Designing a nanobody against urease subunit gamma

The target was the gamma subunit of urease from Pseudomonadota, or possibly one domain of it, and the binder was a nanobody of 117 residues. Every structure and every effect on binding described here came from computational prediction, so each is a plausible estimate and none is a measurement.

Target sequence: MDLRPFPFPLRQRGELLVDPRVEPRARLARGVKLNHPEAIALITDYVVEGARDGRSVADLMQAGAHVITKDQCMDGIPEMIHDVQVEATFPDGTKLVTVHHPIR

Starting design: QVQLVESGGGLVQPGGSLRLSCAASRSISNAYMIGWYRQAPGKERESVASHYYLLNPTYADSVKGRFTISRDNAKNTVYLQMNSLKPEDTAVYYCTTRLKGERTPSWGQGTQVTVSS

Predicted structure:
Amino acid sequence: MDLRPFPFPLRQRGELLVDPRVEPRARLARGVKLNHPEAIALITDYVVEGARDGRSVADLMQAGAHVITKDQCMDGIPEMIHDVQVEATFPDGTKLVTVHHPIR
Amino acid sequence: QVQLVESGGGLVQPGGSLRLSCAASRSISNAYMIGWYRQAPGKERESVASHYYLLNPTYADSVKGRFTISRDNAKNTVYLQMNSLKPEDTAVYYCTTRLKGERTPSWGQGTQVTVSS
């Protein structure tokens, strides 16, 4: 596999490809606190998957702020993330979903 | 596609409780999403409770603290525990799930919940 045009080498991830949508959920299951990029990825994935399931923008904006809690994140992460904006594909088109104050 | 059959609906007085059950025709242990929606007369269908794989369950603001989604993988059953019911909770309640690898969710036929004196 040629990895050179890839933004980061697969060797930095070891021998296994890591799906960022799966790895943050696996860390939560083990009781490991999320870092900044993990928290963003998890909230983003929640919105994307909810849009695929036909949930409304209003529902996802509200519910996305309750998917993970402050105690599931490393210290300081909740305060660093003011908003998460996701352009997501709904059954009736692409829409912008903004989750305000997403970690509480 | 998985077949879903809801039960446990009925007439209940305000302040009462009901537990809805949703029996799945196949294993839900690999479900990516389980959820409950409701539709009242003249209103759009709305999400009531959702539980995405390994995340915290989420609830509509109108039902937080009163409703709890859960499941029993051994029985292939999803539940919605509804406490402190109000007349505003009157609706047809639908169970939904999406198994991993499926493109669209499966839906049940619905069960009527009526909260009235």

Residues are numbered sequentially along each chain, not by an antibody numbering scheme. The starting design sat on a largely helical face of the target, chiefly through its second complementarity-determining region (CDR2). In that loop, Tyr52 lay against target Tyr46 and Glu49 and hydrogen-bonded to target Asp53. The binder's Leu54 and Leu55 covered a patch formed by target Arg25, Ala29, Leu42, Tyr46 and Val67, while its Asn56 hydrogen-bonded to the target's Val67 backbone and Gln72. From CDR1, Tyr32 reached target Arg25, Asp45 and Glu49. Arg98 in CDR3 formed salt bridges with target Glu49 and Asp53, and framework residues Asp61 and Lys64 met target Gln62 and His66.

Each candidate carried one or more replacements in the binder and was compared with the best design so far.

1. Ser50Val, in CDR2, was predicted to be tolerated. The serine had only grazed Arg55, in a target loop, whereas the larger, nonpolar valine packed against it. Binder Ser47 also gained a hydrogen bond to target Asp59. However, binder Asn56 lost its hydrogen bonds to the backbone of target Val67, and binder Tyr52 lost contact with target Glu49. Gains and losses may have cancelled, and the starting design was retained.

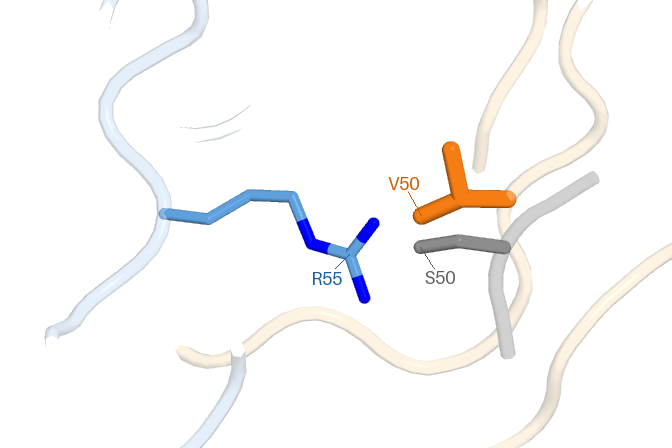
Ser50Val beside target Arg55, with the old side chain in gray, the new one in orange and the target in blue. These views use one predicted model apiece and draw its polar contacts as dashes; the discussion ignores those that don't recur across predictions.

2. Leu55Asp, in CDR2, was predicted to weaken binding severely. The leucine had nestled among target Arg25, Leu42, Tyr46 and Val67; with aspartate, no reliable binding arrangement emerged. Burying a carboxylate strips it of water, and this mostly nonpolar patch probably offered little in return, despite the nearby arginine. The replacement was discarded.

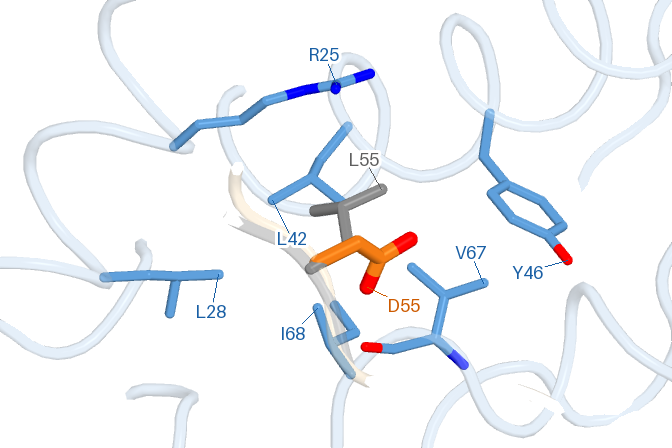
Leu55Asp, superimposed on the earlier design's pose, with target Arg25, Leu28, Leu42, Tyr46, Val67 and Ile68.

3. Thr58Ile, also in CDR2, left computed binding about the same. The threonine had hydrogen-bonded to target Tyr46 and rested against Ala63, His66 and Val67. Isoleucine, similarly branched but lacking a hydroxyl, exchanged that bond for packing on Tyr46 and kept the Ala63 and Val67 contacts. Elsewhere, binder Tyr32 lost its contacts with target Arg25 packing and Asp45 hydrogen bonding. The threonine hydroxyl thus appeared dispensable, but the candidate offered no gain and was not kept.

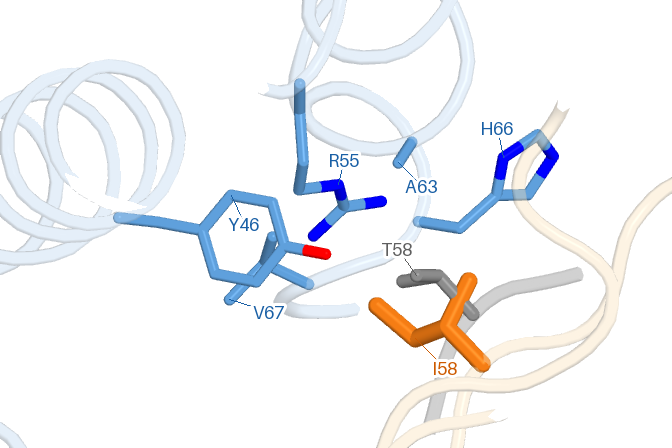
Thr58Ile with target Tyr46, Arg55, Ala63, His66 and Val67.

4. Tyr32Ala, in CDR1, was predicted to strengthen binding. The tyrosine had hydrogen-bonded to target Arg25 and Asp45 and lain against Arg25 and Glu49, while alanine made no lasting contact. Lost contacts do not by themselves explain a gain. Perhaps fitting a bulky ring among charged, well-hydrated side chains had cost more than it returned. This candidate became the best design so far.

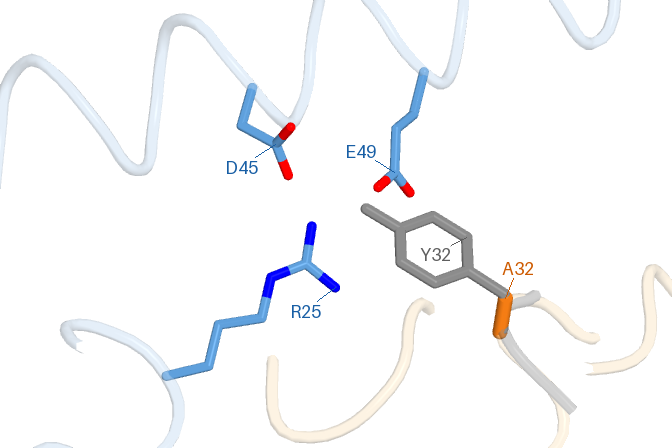
Tyr32Ala near target Arg25, Asp45 and Glu49.

5. With Leu55Trp, computed binding went down sharply. In the best design so far, the leucine touched target Arg25, Leu42 and Tyr46. Tryptophan kept these partners and added Val67, but its neighbors fared worse: binder Leu54 left target Ala29, and binder Asn56 lost its packing and its backbone-to-backbone hydrogen bond with target Val67. The double ring was probably too large to fit without displacing the loop, so leucine stayed.

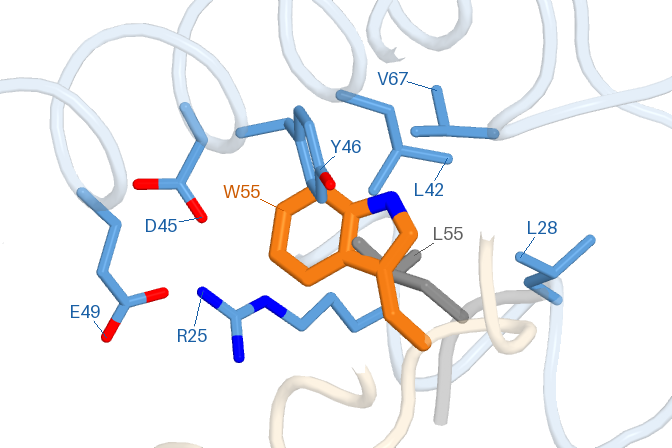
Leu55Trp among target Arg25, Leu28, Leu42, Asp45, Tyr46, Glu49 and Val67.

6. Tyr59Thr + Lys100Arg + Pro105Ile was predicted to be advantageous. In CDR2, the backbone of Tyr59 had hydrogen-bonded to target Gln62, whereas threonine made no persistent contact. In CDR3, neither lysine nor arginine at position 100 engaged the target steadily, and isoleucine at 105 lay against target Asp53 as proline had. The new contacts arose elsewhere, with binder Ser47 packing on target Arg55 and binder Ser50 hydrogen-bonding to it. A small shift in seating may have helped, but no single replacement could be credited. All three were carried forward.

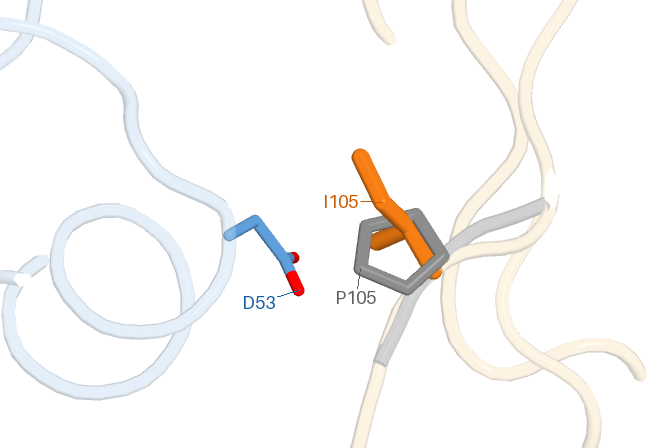
Pro105Ile beside target Asp53.

7. Met33Phe, in CDR1, was expected to hurt binding badly. Both side chains merely brushed target Asp53, and the losses appeared in CDR2. There, Asn56 gave up its backbone-to-backbone bond with target Val67 and its bond to Gln72, and Thr58 parted from target His66. A rigid ring in place of flexible methionine may have disturbed the packing that supported the loop. Methionine was retained.

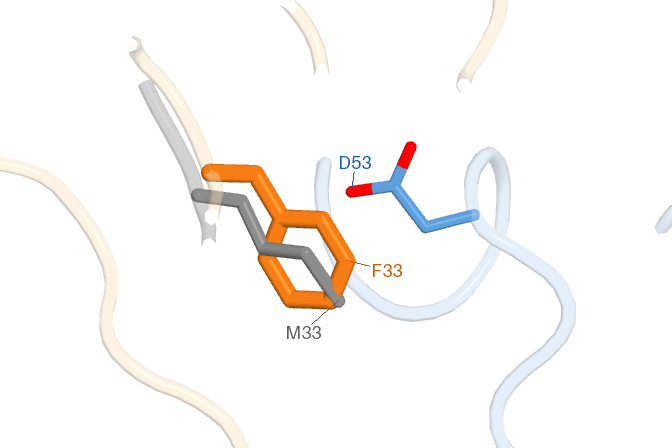
Met33Phe near target Asp53.

8. Tyr53Ile, in CDR2, was predicted to weaken binding. The tyrosine had hydrogen-bonded to target Arg25 through its backbone, and isoleucine did the same, so the contacts did not account for the decline. The aromatic ring may have helped to shape the loop, or a side chain branched next to the backbone may have suited it poorly. The candidate was set aside.

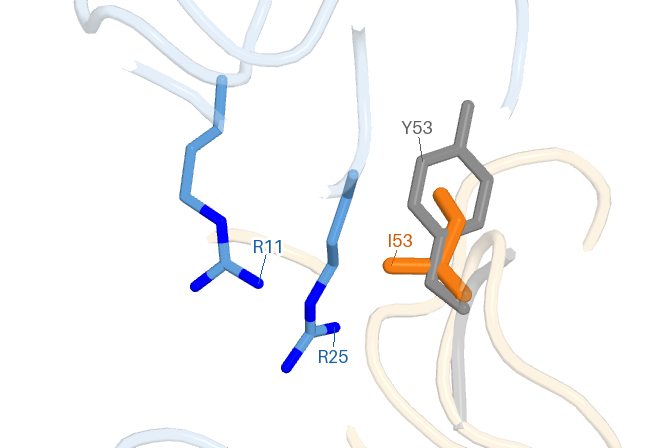
Tyr53Ile with target Arg11 and Arg25.

9. Ser50Arg was predicted to be highly damaging. The serine had by now acquired a hydrogen bond to target Arg55, and with arginine the complex could not be modelled with confidence. A long, positive side chain facing another arginine would invite both crowding and repulsion. Since the small, neutral valine had been tolerated earlier, size, charge or both were the likely cause. Serine remained.

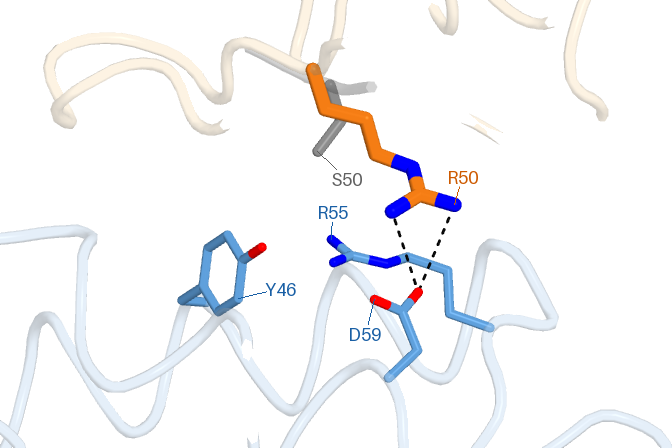
Ser50Arg with target Tyr46, Arg55 and Asp59.

10. Thr59Arg made no appreciable difference to computed binding. The threonine had no steady partner, and arginine only skimmed target Gln62, while binder Tyr52 lost its packing on target Arg55. Position 59 seemed to lie at the margin of the interface, where a long, charged side chain could remain in water. The best design so far was unchanged.

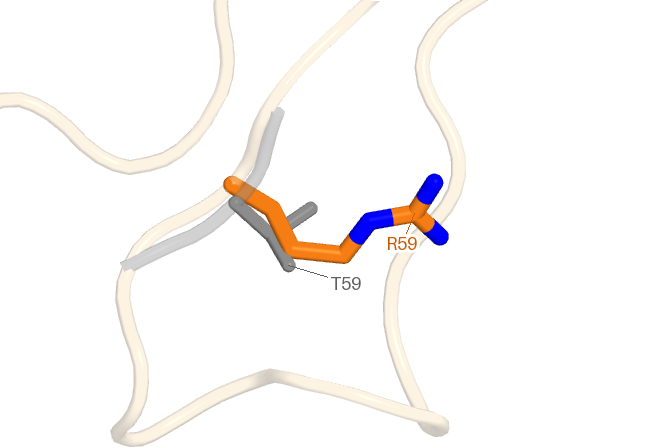
Thr59Arg, with no target residue close enough to be drawn.

11. Tyr53Val lowered computed binding. The backbone hydrogen bond to target Arg25 again survived, although binder Ser47 lost contact with target Arg55. Valine and isoleucine both lack a ring and both branch at the beta carbon, so their shared outcome suggested a role in loop shape without showing which feature mattered. Tyrosine was kept.

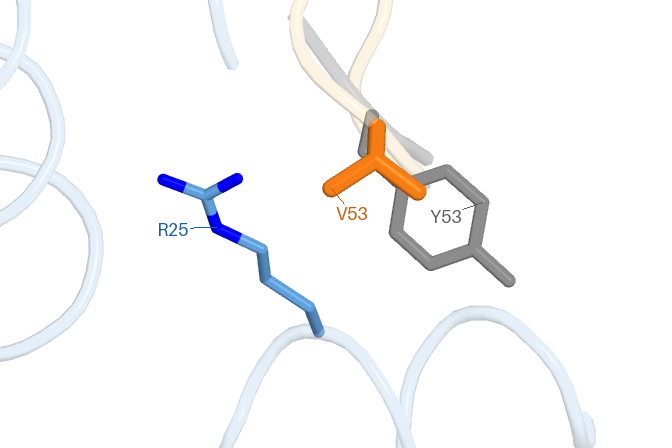
Tyr53Val beside target Arg25.

12. Tyr53Leu + Asn56Glu + Arg98Pro was predicted to weaken binding drastically. No dependable pose was found. Previously, the Tyr53 backbone had bonded to target Arg25, Asn56 to target Val67 and Gln72, and Arg98 had paired with target Glu49 and Asp53. Glutamate is longer than asparagine and has no side-chain hydrogen-bond donor, while proline cannot form salt bridges and restricts the backbone. Any of the replacements could have contributed, and none was adopted.

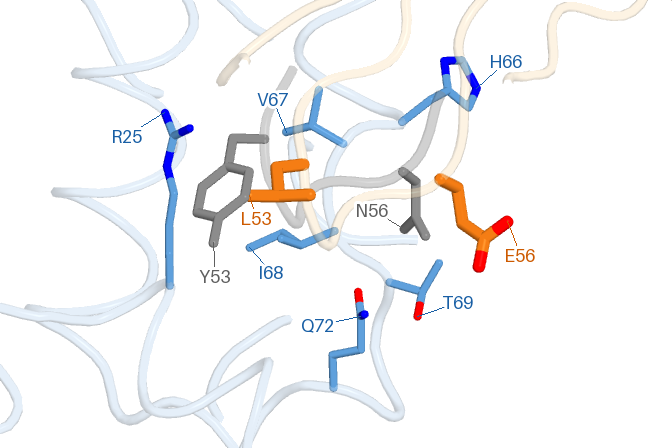
Asn56Glu and Tyr53Leu, superimposed on the earlier design's pose, with target Arg25, His66, Val67, Ile68, Thr69 and Gln72.

13. Tyr52His, in CDR2, was expected to hurt binding. The tyrosine had spanned target Tyr46, Glu49 and Arg55 and hydrogen-bonded to Asp53. Histidine kept the packing on Tyr46 and bonded to Glu49, but no longer reached Asp53 or Arg55. The smaller ring apparently could not match tyrosine's combination of a broad surface and a distant hydroxyl, and the candidate was dropped.

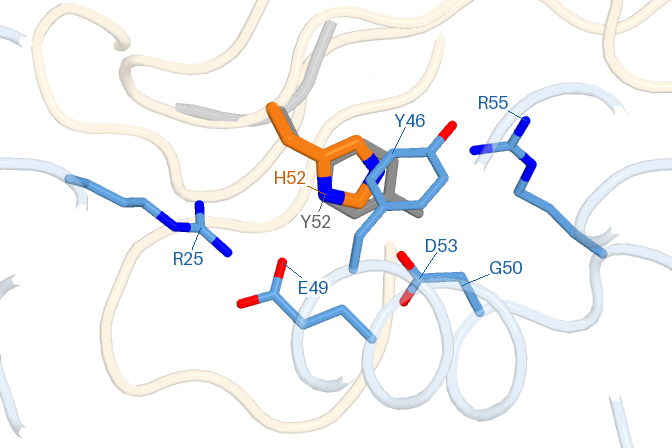
Tyr52His among target Arg25, Tyr46, Glu49, Gly50, Asp53 and Arg55.

14. Leu55Phe was predicted to be tolerated, with no clear gain. Phenylalanine preserved leucine's contacts with target Arg25, Leu42 and Tyr46 and added Val67, while binder Ser47 slipped away from target Arg55. Unlike tryptophan, it left the contacts of binder Leu54 and Asn56 intact. The patch therefore seemed to accept hydrophobic side chains up to about the size of a single ring. Leucine was retained.

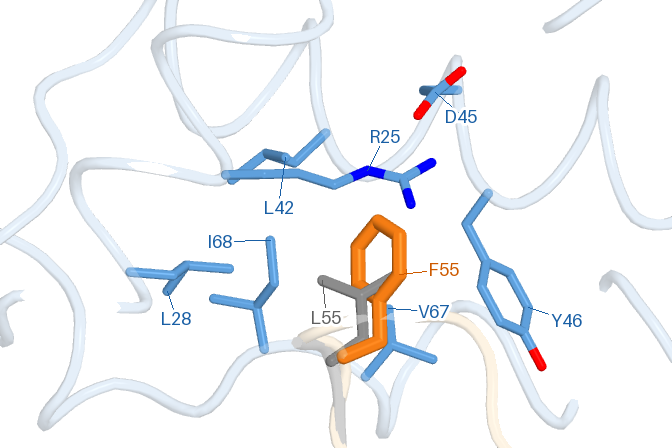
Leu55Phe among target Arg25, Leu28, Leu42, Asp45, Tyr46, Val67 and Ile68.

15. With Leu54Pro, in CDR2, computed binding went up. The leucine had touched Arg25 and Ala29 on a target helix, and proline added Leu28. Binder Leu55 shifted from target Arg25 to Ile68, and the backbone of binder Glu102 gained a hydrogen bond to target Arg52. Against this, the binder lost the bond from Tyr53 to target Arg25 and the packing of Ser47 on target Arg55, and its Arg100 approached the like-charged target Arg25. Proline may have stiffened the loop in a shape that fitted the nonpolar surface more closely. This candidate became the best design so far.

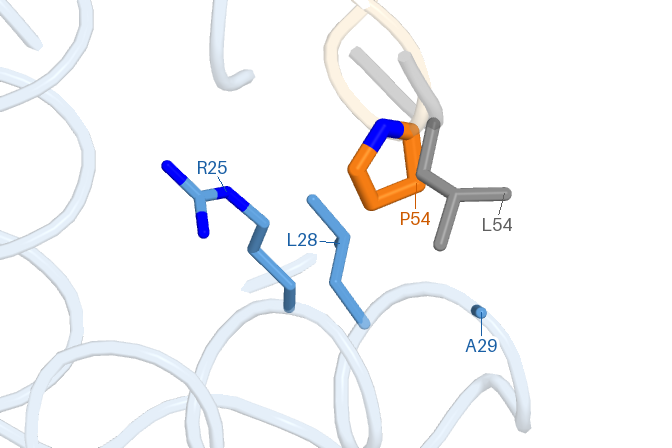
Leu54Pro against target Arg25, Leu28 and Ala29.

16. Thr58Trp was predicted to be damaging. The threonine had rested on target Ala63 and His66, but tryptophan touched only Ala63, and binder Asp61 lost its hydrogen bond and packing with target Gln62. Because isoleucine had been tolerated here, bulk was a likelier problem than the missing hydroxyl. The replacement was not kept.

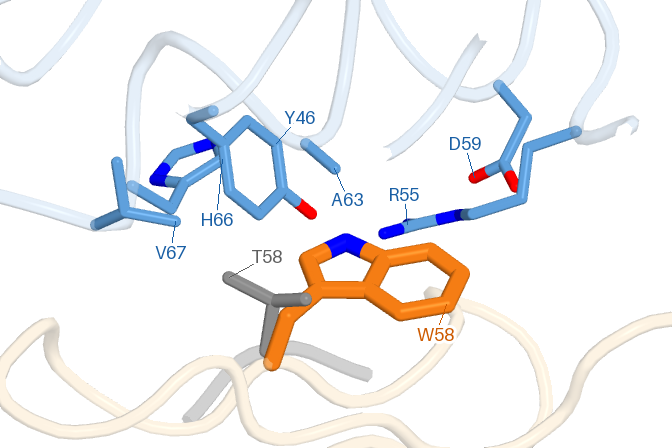
Thr58Trp with target Tyr46, Arg55, Asp59, Ala63, His66 and Val67.

The best design overall was candidate 15, which carried Tyr32Ala + Leu54Pro + Tyr59Thr + Lys100Arg + Pro105Ile. It was predicted to bind far more strongly than the starting design, and its interface was modelled with confidence.

Final design: QVQLVESGGGLVQPGGSLRLSCAASRSISNAAMIGWYRQAPGKERESVASHYYPLNPTTADSVKGRFTISRDNAKNTVYLQMNSLKPEDTAVYYCTTRLRGERTISWGQGTQVTVSS

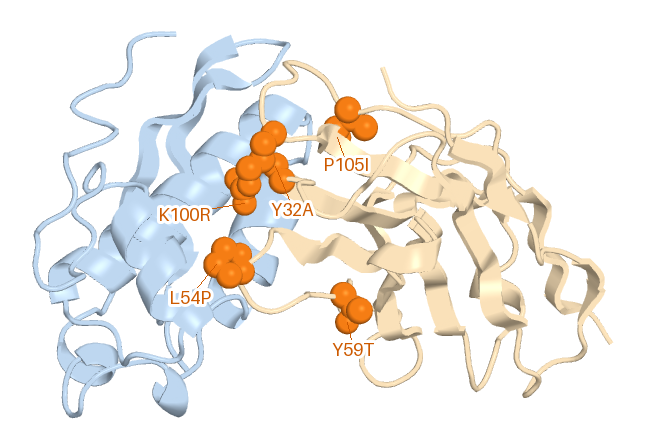
The final complex, with the target in pale blue, the binder in pale orange and the side chains that differ from the start as orange spheres.

For this target, the predictions favored an interface carried by CDR2. They preferred proline at binder position 54, against target Arg25, Leu28 and Ala29, followed by leucine or phenylalanine at 55, against target Leu42, Tyr46 and Val67. Tyrosine was preferred at binder positions 52 and 53, the first for its reach to target Asp53 and the second possibly for loop shape. Modest, uncharged side chains suited position 50, facing target Arg55, and position 58, facing target Ala63. The final design also retained Asn56, bonded to target Val67 and Gln72, and Arg98, paired with target Glu49 and Asp53, although neither was tested alone.

In CDR1, the predictions favored alanine over tyrosine at 32 and methionine over phenylalanine at 33. They argued against a negative charge at binder position 55, arginine at 50, and tryptophan at either 55 or 58, where the extra bulk appeared to pull neighboring residues away from the target.